User: A tryptophan on a strand of the target sits at the site this minibinder covers. The target is a DUF302 domain-containing protein from Mycobacteriaceae.

Target sequence: MNGLEGPRRSARPVRVVLAKQLGADIDGAWWPYSGSLATELPNLVAALQQQLGEIVEICLNWSETDGQVDLDAMVVGNRWATVMRPKRLRLIRVTGRNADITLLVVPPRTSLALGALVMRCAAVLPIADADRNTPLFATADSVVDAALAESARWARRVHNEVAEG

Starting binder: SEELTEEEKKLRKEFSDKGYLPKILKTKVKELIENKEKEIIVPLPEPGLFYLRILGIEDEETDETFIIIREEKRKN

In silico complex, binder last:
């Protein structure tokens, strides 16, 4: 009677999507399965090495608490104003020999529908016509816009920390 | 932007091909976070030309840490 904890492969495919052309302020998104950076980051790095080449730098903001922005709360307009103070969107920059990318980090607990749309929007992938005029798509688009703004602020901070050595 | 010799390029590529980075990250990121370390230096396998520098910089306005992981050539 232990079907509840049946074996699950720890090597689930990494949920990462990259834009066709890299080097933008946001080059796509990463949607980890959990809040454990020690578990999730090695999987991302392993998945990216083929495309980025030798990875020489990684920068990210992270917290082990679940204080990430609740993206699904943003779908309900008025409720956004009652949500806790906005948390910083999470980004990760990975610098490899072939490319230097910046990804939006989708919170693990994001609903499947919203997370999938955010992933597509961040990678500038086609959006189904049925999705275009929905509150869900409007939210995904808004999240990516916020990620672009955060990336600009983030780029200066990364530069300063690297320059200091 | 650092220039590497041909031997150093071969060693870096061998390191990358063996997947050492994901393995190191699995343990050292956990150490950084759980022990609230500000910096961890990880010497890389022989010939010891490279190391990983892992920095954790707390954001006083949030409960987040800004983490920088950078491969650096050892100076000697």
């Amino acid at each position: 009677m232990n079907g509840l904890e049946g074996p699950r492969r720890s090597a689930r495919p990494v949920r990462v999507v990259l834009a066709k052309q890299l080097g933008a302020d946001i080059d796509g998104a990463w949607w980890p399965y959990s809040g454990s950076l020690a578990t999730e980051l090695p999987n991302l790095v392993a998945a990216l090495q083929q495309q980025l080449g030798e990875i020489v730098e990684i920068c990210l903001n992270w917290s082990e608490t679940d204080g990430q922005v609740d993206l699904d709360a943003m779908v309900v307009g008025n409720r956004w104003a009652t949500v806790m103070r906005p948390k910083r969107l999470r980004l990760i920059r990975v610098t490899g020999r072939n490319a230097d990318i910046t990804l939006l980090v989708v919170p693990p607990r994001t609903s499947l529908a919203l997370g999938a749309l955010v992933m597509r929007c961040a990678a500038v992938l086609p959006i189904a016509d049925a999705d275009r005029n929905t509150p869900l798509f409007a939210t995904a688009d808004s999240v990516v816009d916020a990620a672009l703004a955060e990336s600009a602020r983030w780029a200066r901070r990364v530069h300063n920390e690297v320059a200091e050595g | 932007s650092e220039e590497l010799t041909e031997e150093e390029k071969k060693l870096r590529k061998e390191f990358s091909d063996k997947g050492y980075l994901p393995k190191i990250l699995k343990t050292k990121v956990k150490e950084l976070i759980e022990n609230k370390e500000k910096e961890i230096i990880v010497p890389l396998p022989e010939p010891g030309l490279f190391y990983l520098r892992i920095l954790g910089i707390e954001d006083e306005e949030t409960d987040e840490t800004f983490i920088i992981i950078r491969e650096e050539k050892r100076k000697n």

How do they meet?

Expert: All structures and binding effects here are computed, not measured in experiments. The binder's third strand pairs with the target's backbone from Val56 to that tryptophan, Trp62. Its second helix lies against the target's Leu37, Leu41 and Val45, while its first reaches the target's Gln49 and Glu54.

User: The first trial is V29F. In the binder's second helix, Val29 rests on the target's Leu37. What happens?

Expert: The replacement is predicted to be severely damaging. Phe29 touches target Leu37 and Ala38, but binder Ile33 loses Leu37, and binder Glu64 loses its salt bridge to target Arg90. The ring probably needs more room than is available.

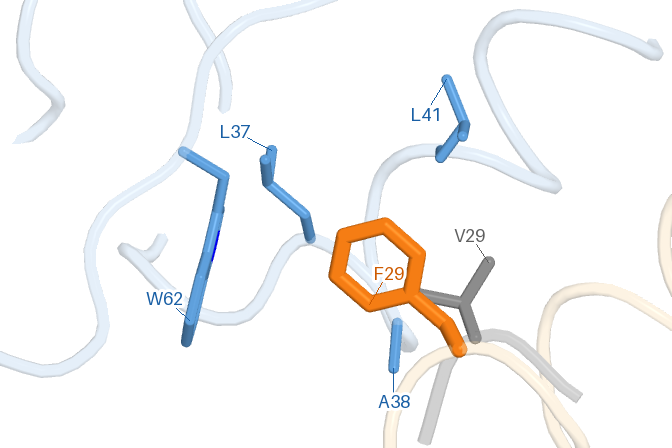
V29F beside target Leu37, Ala38, Leu41 and Trp62, with the old side chain gray, the new one orange and target residues blue. The close-ups each come from a single predicted structure, whose polar contacts are dashed; the text goes by what most predictions agree on, which may be fewer bonds.

User: What about K26F? Binder Lys26, in the same helix, only grazes target Ala38 and Pro42.

Expert: It is predicted to weaken binding. Phe26 settles against target Ala38 and Thr39, while binder Pro22 leaves target Val45 and binder Ser16 loses some contacts. The added bulk may nudge the helices out of place.

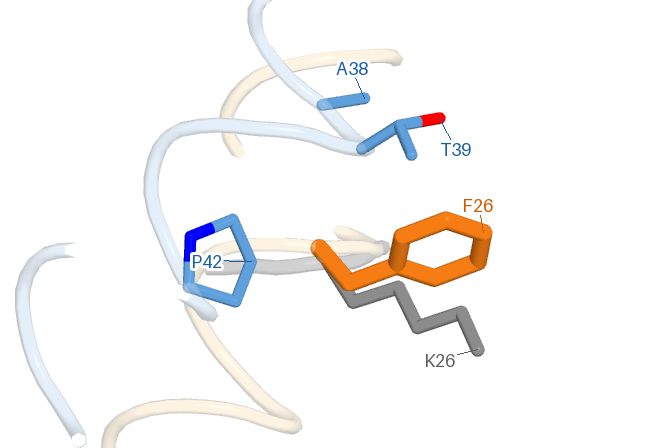
K26F with target Ala38, Thr39 and Pro42.

User: Binder Leu21, also in that helix, contacts target Val45 and Ile55. How does L21F fare?

Expert: This is predicted to be damaging. Phe21 keeps both partners and reaches target Ile58, but binder Ser16 and Pro22 lose the same contacts as with K26F. Leucine seems to fit this hydrophobic patch with less disturbance.

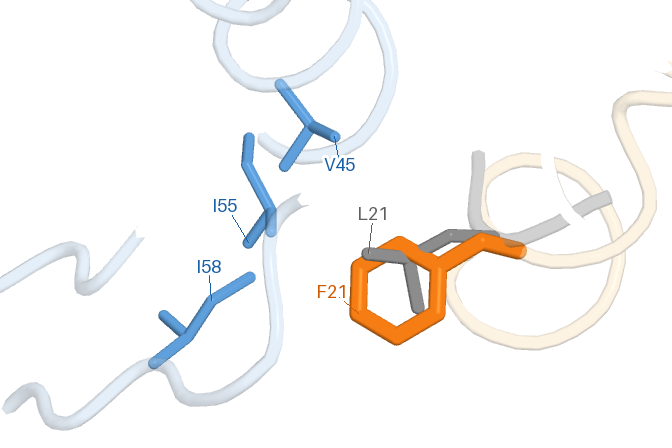
L21F with target Val45, Ile55 and Ile58.

User: And V29K, at the binder valine that rests on target Leu37?

Expert: Binding is predicted to weaken sharply, and no reliable bound arrangement emerges. Lysine would bring a long, charged chain against a hydrophobic surface. Together with V29F, this suggests the position needs something compact and nonpolar.

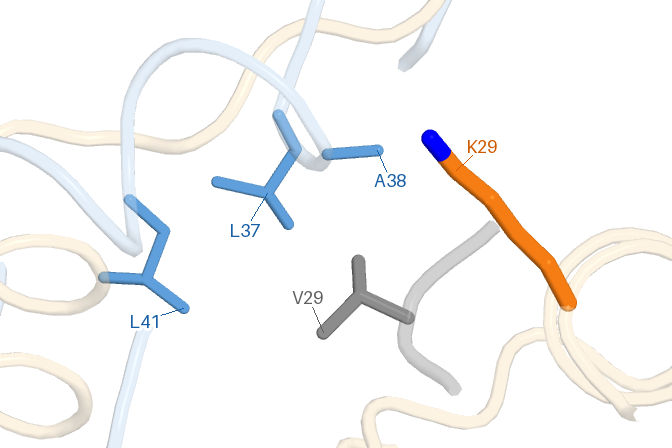
V29K laid onto the earlier design's pose, with target Leu37, Ala38 and Leu41.

User: On the third strand, binder Glu71 touches target Val56 and pairs with its backbone. What does E71R do?

Expert: It is predicted to be tolerated, with no clear gain, so the starting design stays. Arg71 keeps the pairing and forms a salt bridge with target Glu54, but binder Ser16 lets go of target Gln49 and Glu54. These changes may cancel out.

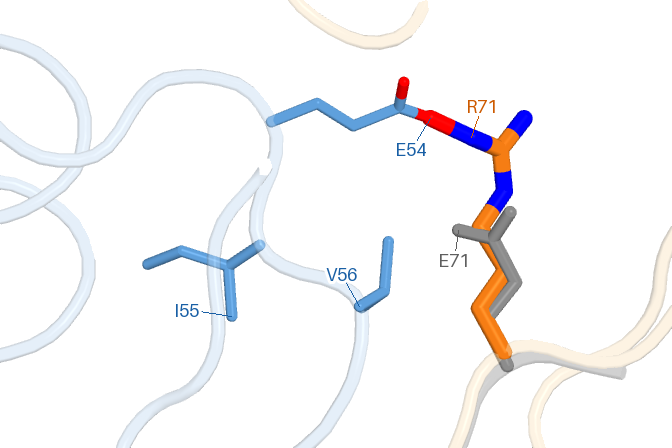
E71R with target Glu54, Ile55 and Val56.

User: This trial combines I33W and R70H. Binder Ile33, in the second helix, touches target Leu37 and Glu64, and binder Arg70, on the third strand, lies against target Glu57.

Expert: Together they are predicted to weaken binding. Trp33 contacts target Trp62, Ser63 and Glu64 but not Leu37, while His70 stays on Glu57. Losing the leucine contact could matter, as could losing a positive charge beside a glutamate, and the trial cannot separate them.

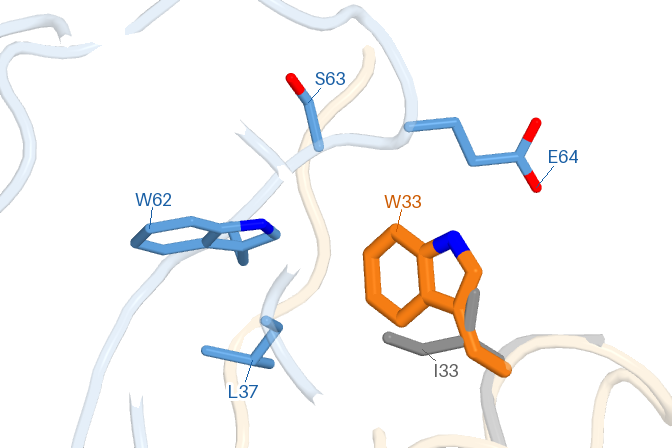
I33W with target Leu37, Trp62, Ser63 and Glu64.

User: In the first helix, binder Ser16 hydrogen-bonds to target Gln49 and touches Glu54. How about S16F?

Expert: S16F is predicted to be advantageous and is carried forward in the best design so far. Phe16 gives up the side-chain hydrogen bond, keeps the backbone one, and lies against both Gln49 and Glu54. Covering their carbon segments with a ring is probably worth more than serine's small polar contact.

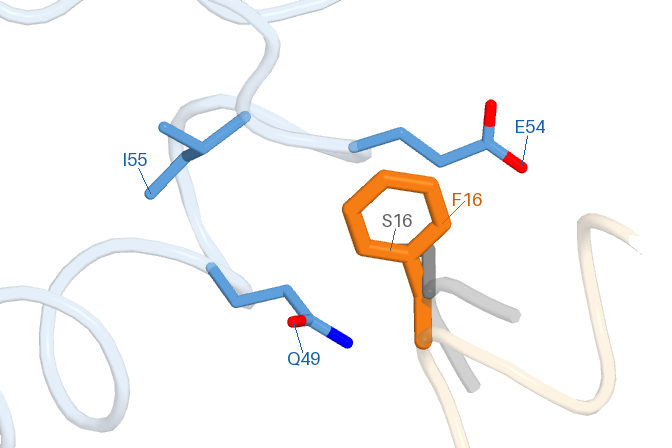
S16F with target Gln49, Glu54 and Ile55.

User: In that design, binder Arg12, a turn away, forms a salt bridge with target Glu54 but also sits near the positive target Arg97. What comes of R12Y?

Expert: The replacement is predicted to weaken binding. Tyr12 still touches Glu54 but cannot form the salt bridge. That attraction apparently outweighs any repulsion from Arg97.

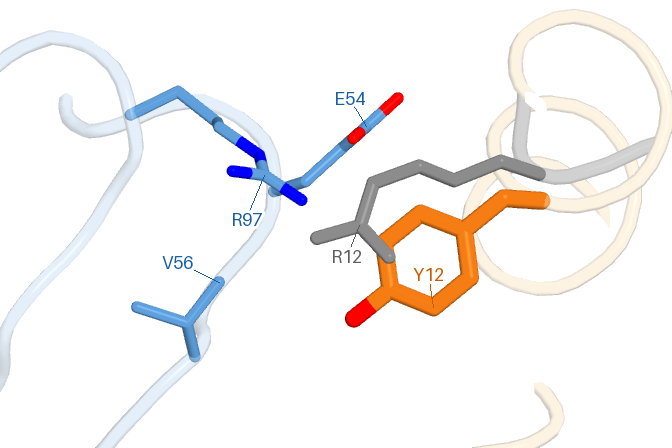
R12Y with target Glu54, Val56 and Arg97.

User: What about K26W with I67A? Binder Lys26 now touches target Pro42, and binder Ile67, on the third strand, both contacts target Leu60 and pairs with its backbone.

Expert: The pair is predicted to be highly damaging. Trp26 lies against target Leu37, Ala38, Leu41 and Pro42, while Ala67 keeps only the backbone pairing. The binder shifts, gaining salt bridges to target Arg153 but pulling its Phe16 off target Gln49 and Glu54. Crowding at 26, lost hydrophobic contact at 67, or both could be responsible.

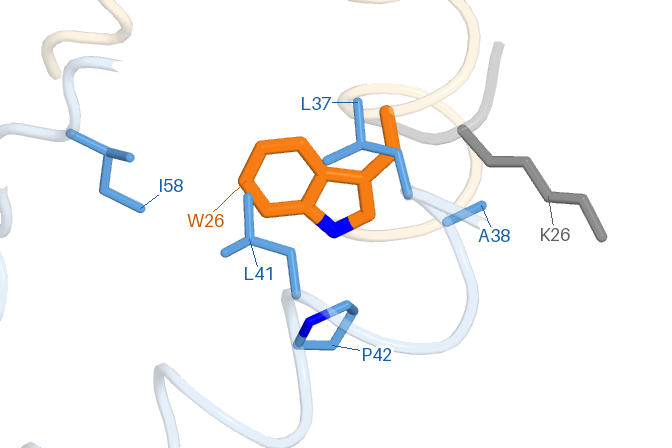
K26W, with the old binder laid onto the new pose, beside target Leu37, Ala38, Leu41, Pro42 and Ile58.

User: Binder Glu61, in a loop, makes a salt bridge with target Arg88. What if E61K reverses its charge?

Expert: The reversal is predicted to be tolerated, though it is not kept. Lys61 makes no lasting contact with the target. The bridge probably contributes little, as is common where water competes for charged groups.

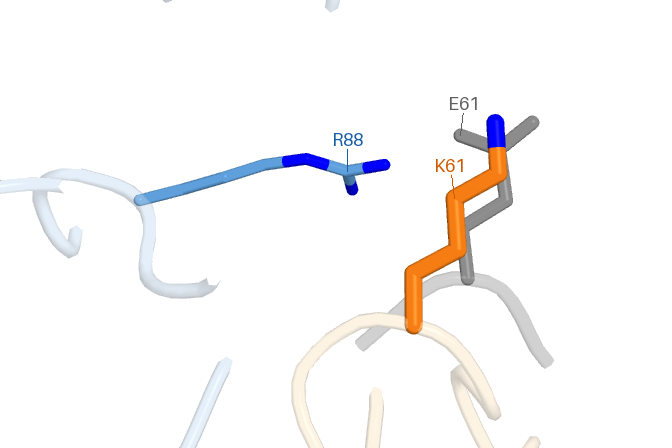
E61K with target Arg88.

User: How does I33F do, given binder Ile33's contacts with target Leu37 and Glu64?

Expert: Predicted binding is essentially unchanged, so isoleucine stays. Phe33 retains both partners and adds target Trp62. There seems to be room for this ring, but little reward for it.

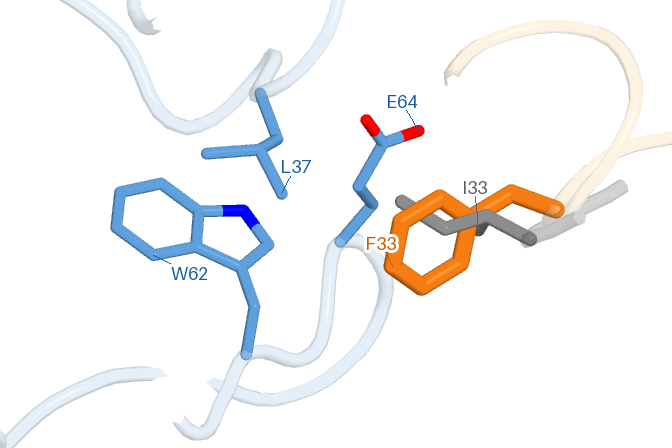
I33F with target Leu37, Trp62 and Glu64.

User: The binder's own Glu64, just before its third strand, lies against target Trp62 and Ser63. What about E64P?

Expert: Proline here is predicted to be damaging. It only brushes those residues, while binder Glu61 loses target Arg88 and binder Phe66 loses target Leu60. Its rigid backbone may distort the entry into the paired strand.

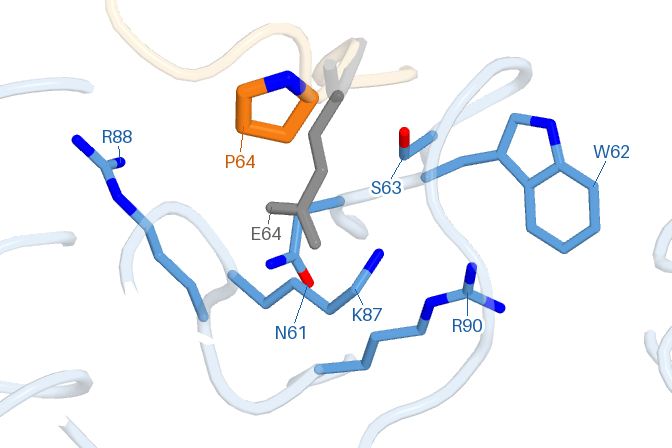
E64P with target Asn61, Trp62, Ser63, Lys87, Arg88 and Arg90.

User: Next door, binder Thr65 pairs with the backbone of target Trp62. What does T65K do?

Expert: It is predicted to be neutral and is not adopted. Lys65 keeps the pairing, which probably depends little on the side chain. Binder Glu64 leaves target Trp62 and Ser63 and takes over the Arg88 salt bridge from binder Glu61.

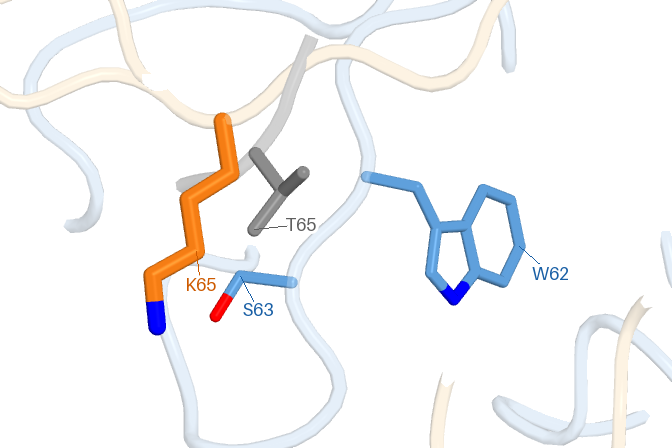
T65K with target Trp62 and Ser63.

User: Suppose R12Y comes with K30A. Binder Arg12 has its salt bridge to target Glu54, and binder Lys30, in the second helix, touches target Ala38.

Expert: The combination is predicted to weaken binding. Tyr12 touches Glu54 and hydrogen-bonds to the backbone of target Ile55, Ala30 scarcely reaches Ala38, and binder Phe16 loses its hydrogen bond to target Gln49. Since R12Y alone is also unfavorable, the missing salt bridge is a likely cause, and the effect of K30A is unclear.

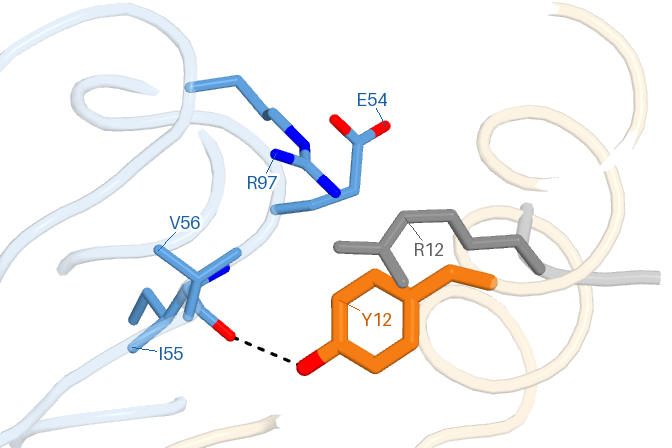
R12Y with target Glu54, Ile55, Val56 and Arg97.

User: And P47L with E60P? Binder Pro47 and Glu60 both sit in loops, without steady contact with the target.

Expert: These replacements are predicted to strengthen binding, and both are kept. Neither new residue steadily touches the target, so contacts do not explain the gain. A change in loop shape or stiffness is possible, but neither replacement can be credited alone.

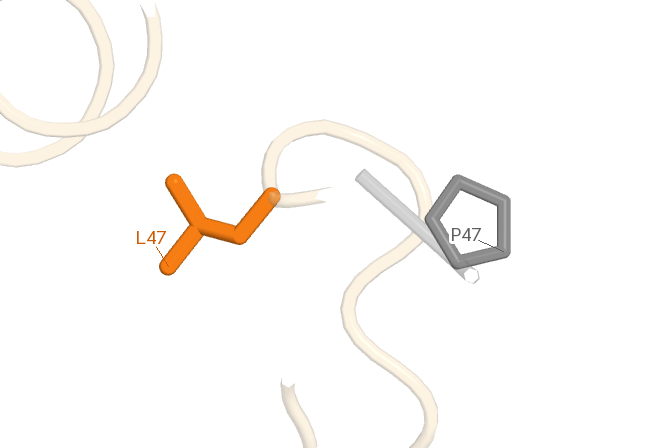
P47L, with the old binder laid onto the new pose and no target residue close enough to draw.

User: Which design comes out best overall?

Expert: The one carrying S16F, P47L and E60P. It is predicted to bind far more strongly than the start, with a confidently modelled interface.

Final binder: SEELTEEEKKLRKEFFDKGYLPKILKTKVKELIENKEKEIIVPLPELGLFYLRILGIEDPETDETFIIIREEKRKN

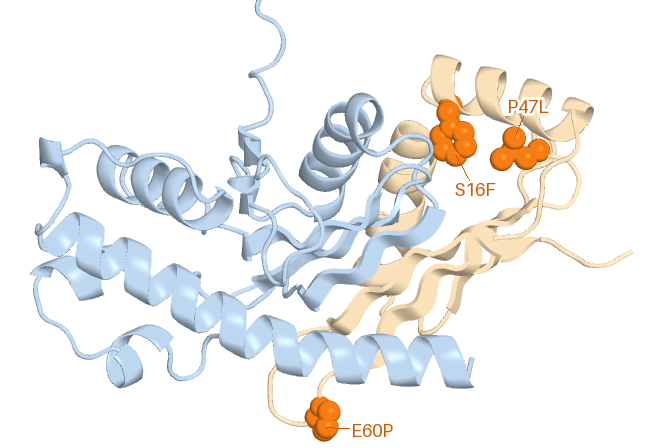
The final complex, with the target pale blue, the binder pale orange and side chains that differ from the start as orange spheres.

User: So what does this target want from a binder?

Expert: The predictions favor a strand, binder residues 65 to 71, paired with the target's backbone from Trp62 to Val56. Along it, binder Ile67 and Ile69 cover target Leu60 and Ile58, and binder Phe66 reaches target Trp154, Arg157 and Val158, though none of these three is tested alone.

On the binder's second helix, they favor moderately sized aliphatic residues, Leu21, Leu25 and Val29, against the target's hydrophobic face from Leu37 to Val45, with isoleucine or phenylalanine at 33. On the first helix, they favor phenylalanine at 16 over target Gln49 and Glu54, and arginine at 12 to pair with Glu54. Binder positions 61, 65 and 71 accept a positive charge without clear benefit, and Leu47 with Pro60 is favored as a pair.

The replacements to avoid, on these predictions, are bulky rings at binder positions 21, 26 and 29, lysine at 29, tyrosine at 12 and proline at 64.